Shaping a nanobody against a Clostridium DUF2577 protein

A tyrosine marked this site, sitting on a strand between an alanine and a phenylalanine, with further hydrophobic residues and asparagine-rich loops nearby. The target was a DUF2577 domain-containing protein from Clostridium, possibly just one domain of it, and the binder was a nanobody. All structures and binding outcomes here were computed, and none was checked by experiment.

Target sequence: MFKDRENIAPPNFLIGKVVTLDPIKISINNGAAYFTEGQNLKVCETLKTMTGTIIVNGESQTFSIKRDLNENDEILCFPLNNKYFIAFDKI

Starting nanobody: QVQLQESGGGLVQAGGSLRLSCTYSGQDVEIIFIGWFRQAPGKERETVATIFFDDDETQYADAVKGRFTISRDNAKDTVYLEMNSLKPEDTAVYYCASFTIDRGRNPSWNWGQGTQVTVSS

Backbone model:
Amino acid sequence: MFKDRENIAPPNFLIGKVVTLDPIKISINNGAAYFTEGQNLKVCETLKTMTGTIIVNGESQTFSIKRDLNENDEILCFPLNNKYFIAFDKI
Amino acid sequence: QVQLQESGGGLVQAGGSLRLSCTYSGQDVEIIFIGWFRQAPGKERETVATIFFDDDETQYADAVKGRFTISRDNAKDTVYLEMNSLKPEDTAVYYCASFTIDRGRNPSWNWGQGTQVTVSS
């Protein structure tokens, strides 16, 4: 049964638009509502600068990867519950 | 599914006031927010005001801040839009709409039929 493989509902992602960067604020559905980090938006760390440690020539080094997030960027979003949206990544 | 019904529209003189009501009903969904939206002839539909059901936090379009108030009466399952200091530019069909999430994490919109507000100069 081909359709049985799709019993788990697919994620119903939404496209949000970045309105501000500090704090990160996302608009959904052309400004129907705004979701702000620190209030009702959780932003995946991969959308931000990621940091880590790598070994180079036997010595521990730190690195960072800056994500180039800008106003009006489109963001793949998902409602987590009746309070929070999650911002996953740029598209 | 959520069903929505607007009422309270009409003709009013500039500077006047109206209160719109949006009665909602439905089962097995969580309402994230209800908003008021408007569409004037020849224009795109725009957001007017939004109220979040988790904490009753409100958001307003710049054009209506200080003049319009969105509120909720949970006992009556009704969201209101109090419109004061009305201007001819506020003339539009006003819609309420809910943004909901079901248990399977599926967001959906449910729209009312709209109510006409006409502000004469």

Numbering runs sequentially along each chain, without an antibody scheme. Every substitution was in the binder, and each mutant was built on and compared with the reference, the best design up to that point.

The first mutant was F52S+E57Y, both in CDR2. F52 had rested on target F35, while E57 had only grazed target Q39. Binding with this pair was predicted to worsen sharply. No reliable pose emerged. Losing the contact between two aromatic rings was a plausible cause, though the tyrosine could have contributed.

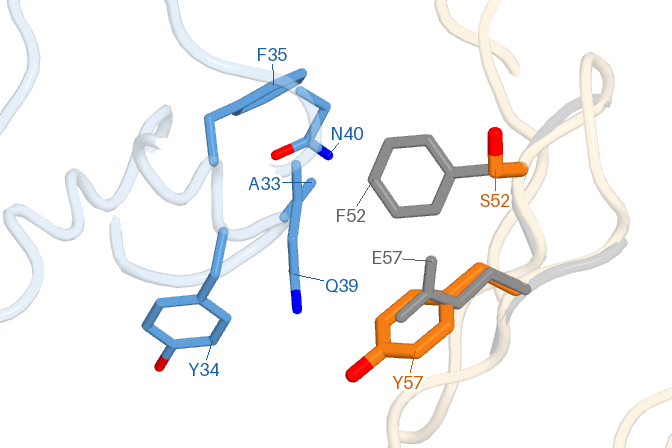
F52S+E57Y laid onto the earlier design's pose near target F35 and Q39, with old side chains in gray, new ones in orange and target residues in blue. Throughout, dashed lines are the polar contacts of just the one model drawn; some don't hold up in repeat predictions, and the text doesn't count them.

F52V changed only the ring that lay against target F35. Predicted binding after this substitution was far weaker. The binder could not be placed with confidence. Valine is hydrophobic but short, which suggested that position 52 needed the reach or flat face of phenylalanine as well as its greasiness.

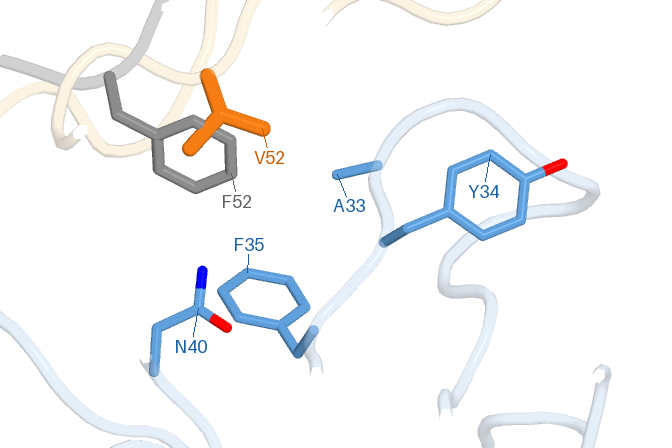
F52V beside target A33, Y34 and F35.

I32F+G104L enlarged two residues. I32 in CDR1 had brushed target P79, N81, N82 and F85, and G104 in CDR3 had brushed target A9. With both in place, the binder roughly matched the reference in the prediction, and neither was kept. F32 packed against target F35, P79, N82, K83 and F85, while L104 skimmed target N12. The fuller packing brought no evident benefit.

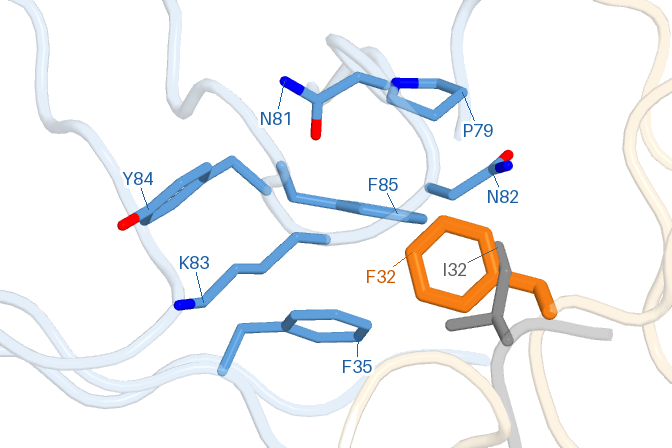
I32F among target F35, P79, N82, K83 and F85.

W109K replaced a CDR3 tryptophan that had covered target N29 and A32. Modelled binding with the lysine worsened greatly, and no convincing pose remained. A flexible, charged chain was probably a poor substitute for a broad ring over this small patch.

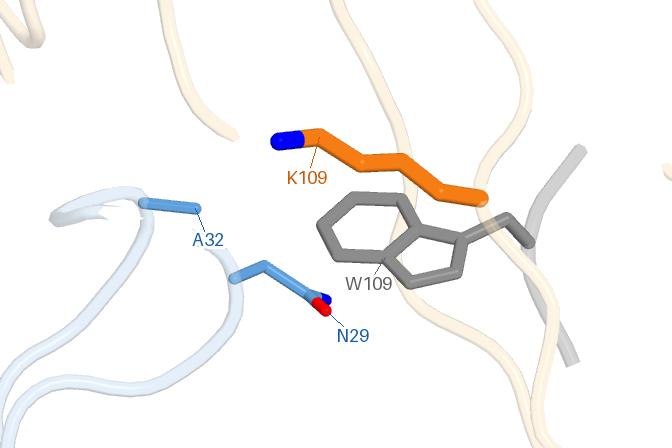
W109K next to target N29 and A32.

I32H+Q59F altered the light contact near target P79 and a CDR2 glutamine that had packed on target Y34 and hydrogen-bonded to its backbone. Binding afterward was computed to be much weaker, with no dependable pose. Phenylalanine cannot make that side-chain hydrogen bond, but the histidine may also have been at fault.

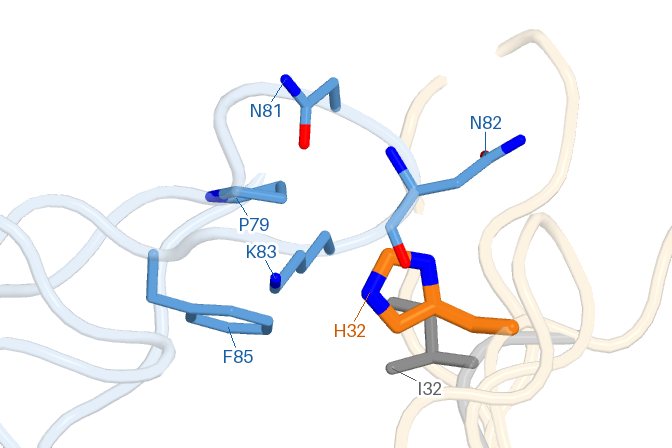
I32H near target P79, N81, N82 and F85.

F33V+I101N changed F33 in CDR1, which had lain on target I28 and A33, and I101 in CDR3, which had lain on target P79. Carrying these, the binder fell far short of the reference in the prediction. Its placement became uncertain. Both substitutions reduced nonpolar surface facing hydrophobic residues, so either might have been responsible.

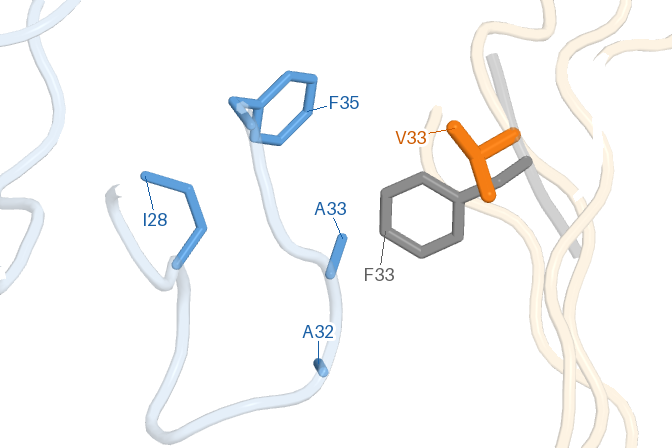
F33V facing target I28 and A33.

D54H+G104E involved a CDR2 aspartate that had packed on target K83 and the glycine near target A9. Binding with this pair was predicted to improve, and the mutant became the reference. H54 still lay against target K83, and E104 made no lasting contact. The contacts did not explain the gain or show which substitution supplied it.

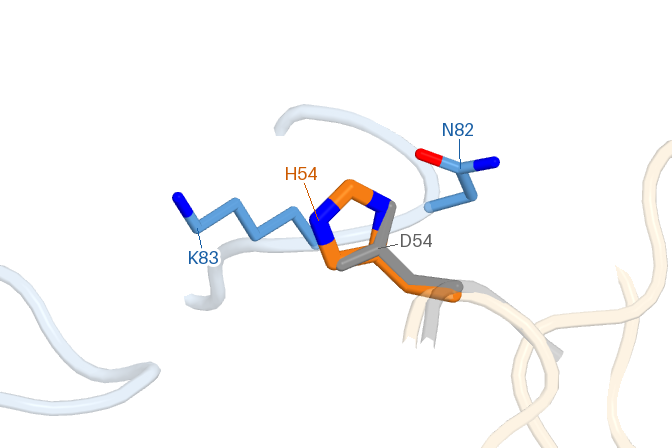
D54H beside target N82 and K83.

Next came E30L+F52Y+N106P. In the reference, E30 in CDR1 touched target N82, F52 touched target A33 and F35, and N106 in CDR3 hydrogen-bonded to target N12. Expected binding after these changes was far weaker, and no trustworthy pose was found. Proline would remove the hydrogen-bonding side chain and constrain the loop, but its effect could not be separated from the others.

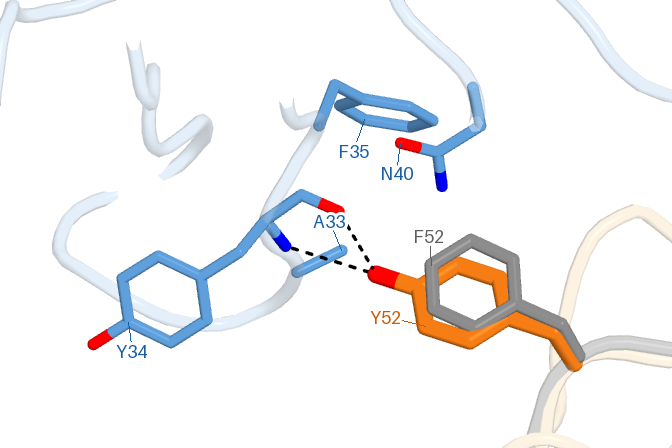
F52Y near target A33, Y34 and F35.

E30D shortened the acidic side chain resting on target N82. With it in place, the binder was predicted to perform about as well as the reference, which stayed unchanged. D30 only brushed target N82, suggesting that close packing there mattered little.

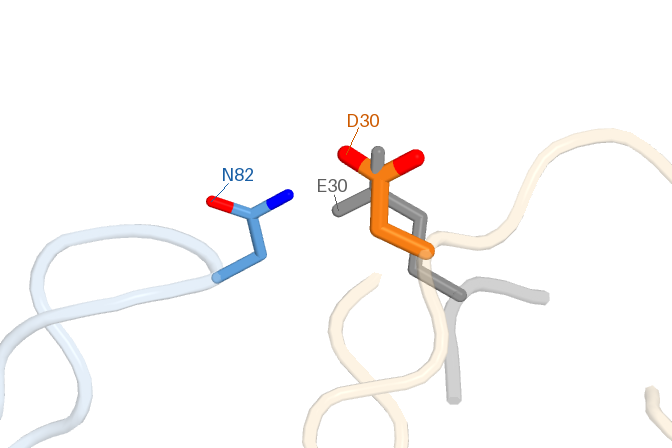
E30D next to target N82.

I32T+I101V+P107I changed I32 and I101, both then against target P79, and P107 in CDR3, then against target N12. Computed binding with the trio improved, and all three were carried forward. T32 packed on target N82 and hydrogen-bonded to its backbone, V101 met target P79, N81 and N82, and I107 spread across target N12, F13, L14, P79 and F85. A new polar anchor and better coverage of the hydrophobic patch were both plausible contributors.

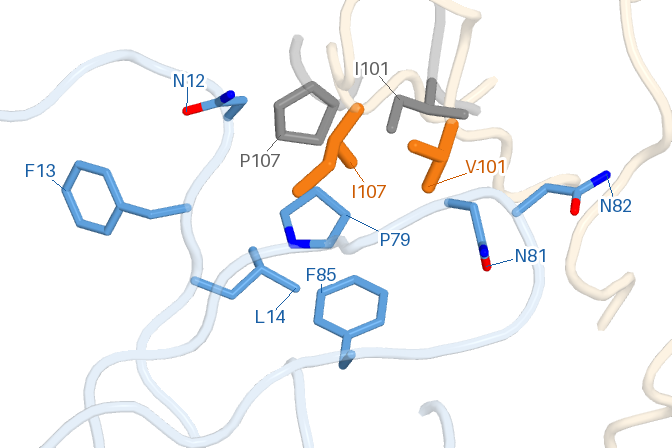
P107I and I101V among target N12, F13, L14, P79, N82 and F85.

S108Y replaced a CDR3 serine that had no consistent contact with the target. Binding after this substitution was predicted to be stronger, making it the new reference. Y108 packed on target P10, as did binder N106, and V101 now reached target F85. Aromatic rings often stack well on proline, and this one may also have helped seat the whole loop.

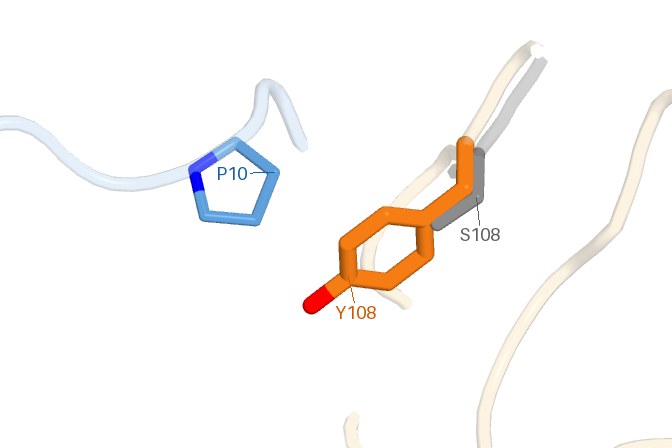
S108Y beside target P10.

E30D+V101R+Y108S altered E30, now barely reaching target N82, V101, nestled against target P79, N81, N82 and F85, and Y108 on target P10. With these in place, the binder greatly underperformed the reference in the model. R101 hydrogen-bonded to target N82 but left F85, S108 lost target P10, and T32 lost its hold on target N82. Since E30D had been neutral earlier, the lost ring and the large charged arginine were the likelier causes.

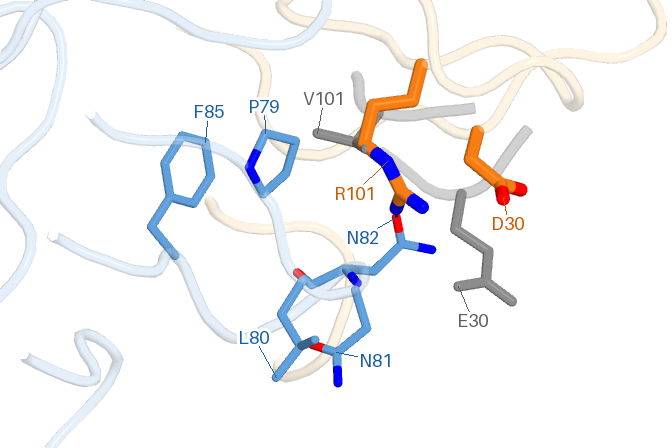
V101R and E30D near target P79, N81, N82 and F85.

F52L+F99L swapped two rings for leucines. F52 had covered target A33 and F35, and F99 in CDR3 had covered target L14, I28 and F85. Predicted binding with the pair worsened markedly. L52 made only glancing contacts, L99 retained just target F85, and binder F33 slipped off target I28. Leucine apparently filled too little space at one or both positions.

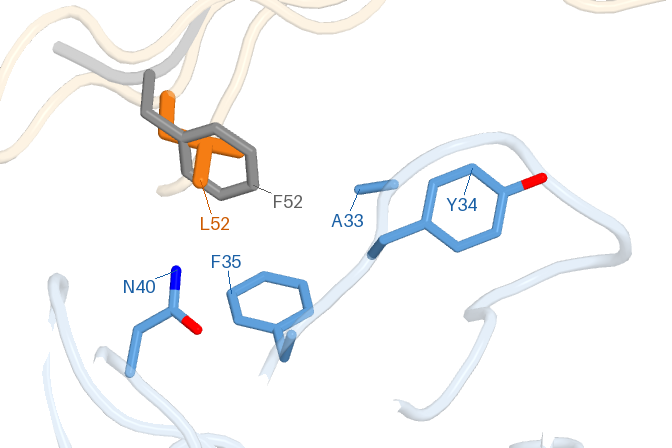
F52L facing target A33, Y34, F35 and N40.

I107F replaced an isoleucine that had packed on target P11, F13, L14, P79 and F85 and shared a backbone hydrogen bond with P11. Modelled binding afterward was weaker. F107 touched target N12, F13, L14 and P79 but lost P11 and F85, and T32 lost its hydrogen bond to target N82. The rigid ring seemed to fit less well than a branched chain, disturbing contacts beyond its own.

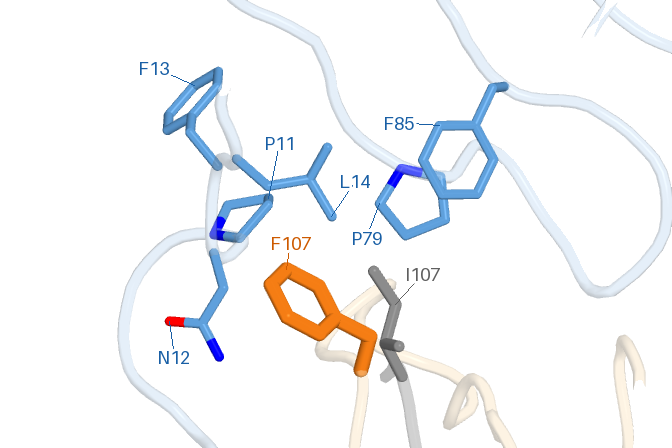
I107F among target P11, N12, F13, L14, P79 and F85.

F33K+F52W+H54N changed F33, on target I28, A33 and F35, F52, on target A33 and F35, and H54, on target K83. So altered, the binder was predicted to trail the reference by a wide margin. No credible pose was obtained. A charge against the hydrophobic patch or an oversized ring beside it could each account for that.

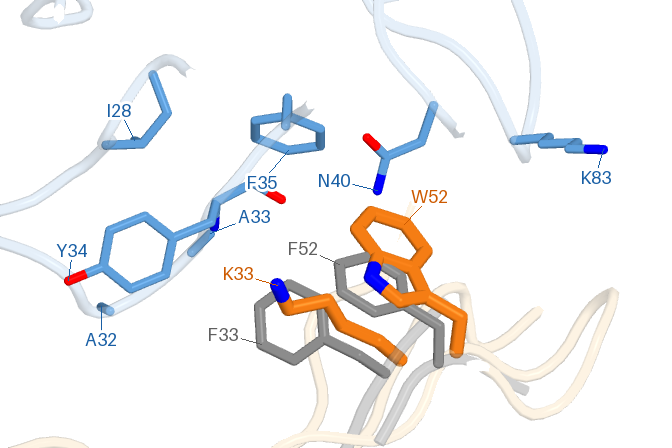
F52W and F33K near target I28, A33, F35 and K83.

E57L removed a CDR2 charge that had only skimmed target Q39 and N40. Expected binding with the leucine held about level, and it was not adopted. L57 skimmed the same residues, so the position was probably too peripheral for this change to matter.

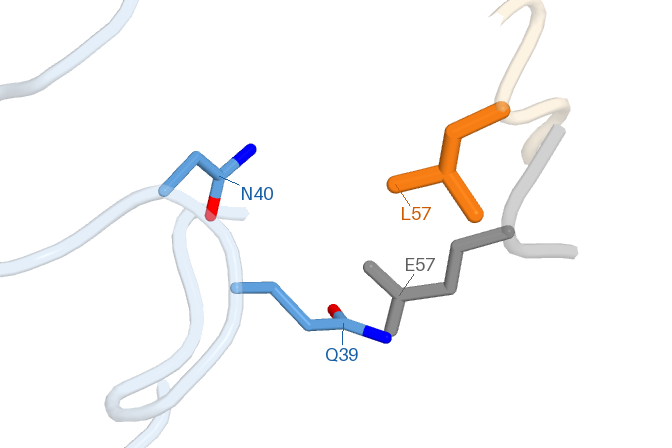
E57L beside target Q39 and N40.

F52Y+V101I+Y108L revisited F52 on target A33 and F35, V101 on target P79, N81, N82 and F85, and Y108 on target P10. Binding after these substitutions was computed to be weaker. Y52 hydrogen-bonded to the backbone of target Y34 but left F35, and Q59 shifted its bonding from target Y34 to G31 and A32. I101 kept the valine's contacts, whereas L108 lost target P10. The two lost ring contacts offered the likeliest explanation.

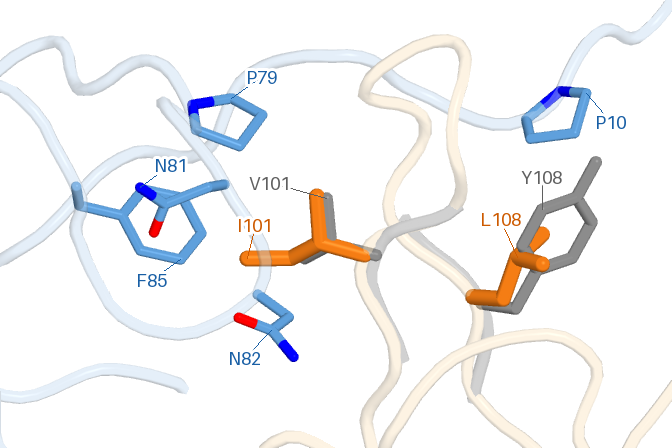
V101I and Y108L near target P10, P79, N82 and F85.

F33Y+H54Q changed F33, which had packed on target I28, A33 and F35, and H54, on target K83. With both in place, the binder underperformed the reference in the prediction. Q54 stayed on target K83, but Y33 kept only target A33. Framework T47 loosened its grip on target G31 and A32, despite new CDR1 hydrogen bonds to target N82 elsewhere. The added hydroxyl may have suited the nonpolar patch poorly, although it was never tested alone.

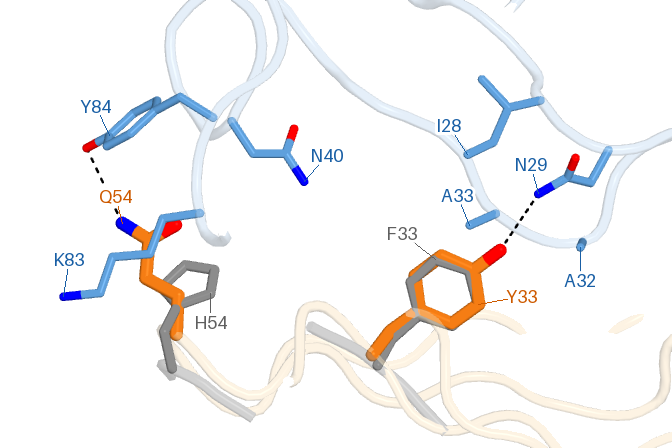
F33Y and H54Q near target I28, A33 and K83.

I31L+F99Y+Y108N altered I31 in CDR1, which had no stable contact, F99, on target L14, I28 and F85, and Y108, on target P10. Binding with this set was predicted to worsen greatly. L31 grazed target N82, Y99 traded target I28 for P79, and N108 left target P10. Binder F33 also lost target I28, and V101 lost target P79. Disturbed hydrophobic packing and the missing ring at 108 may both have counted.

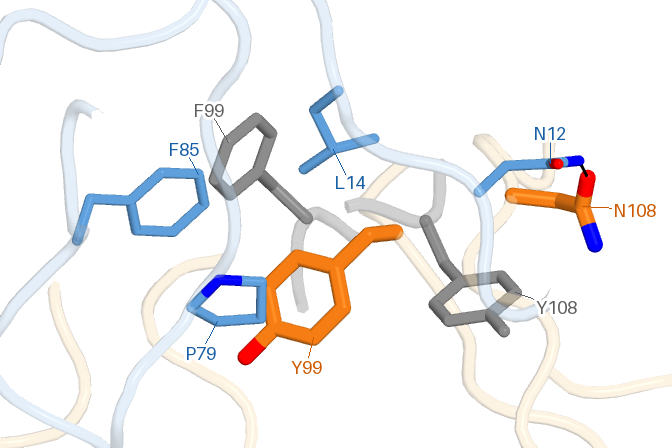
F99Y and Y108N near target N12, L14, P79 and F85, with the old binder laid onto the new pose.

The best design overall was the reference established by S108Y, carrying I32T+D54H+I101V+G104E+P107I+S108Y. It was predicted to bind far better than the starting nanobody, with moderate confidence in the modelled interface.

Final nanobody: QVQLQESGGGLVQAGGSLRLSCTYSGQDVEITFIGWFRQAPGKERETVATIFFHDDETQYADAVKGRFTISRDNAKDTVYLEMNSLKPEDTAVYYCASFTVDRERNIYWNWGQGTQVTVSS

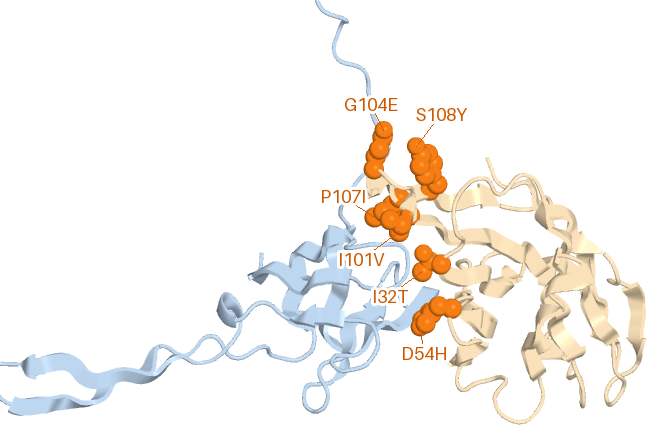
The whole final complex, with the target in pale blue, the binder in pale orange and side chains that differ from the start as orange spheres.

The predictions favored hydrophobic coverage of target L14, I28, A33, F35, P79 and F85, using phenylalanines at binder positions 33, 52 and 99 and branched aliphatic chains at 101 and 107. They also favored W109 over target N29 and A32, and Y108 against target P10. Single substitutions supported F52, I107, Y108 and W109 most directly, while the other preferences rested on combined changes. Around this core, the best model used T47, T50 and Q59 to hydrogen-bond to the target backbone at G31, A32 and Y34, and T32 to do so at N82.

The predictions generally disfavored shrinking the aromatic residues, putting charges into the core, or enlarging a side chain that already fitted, and even mutants that added a hydroxyl to a core phenylalanine fared worse. Peripheral positions 30 and 57 tolerated aspartate and leucine, respectively, but offered no predicted gain.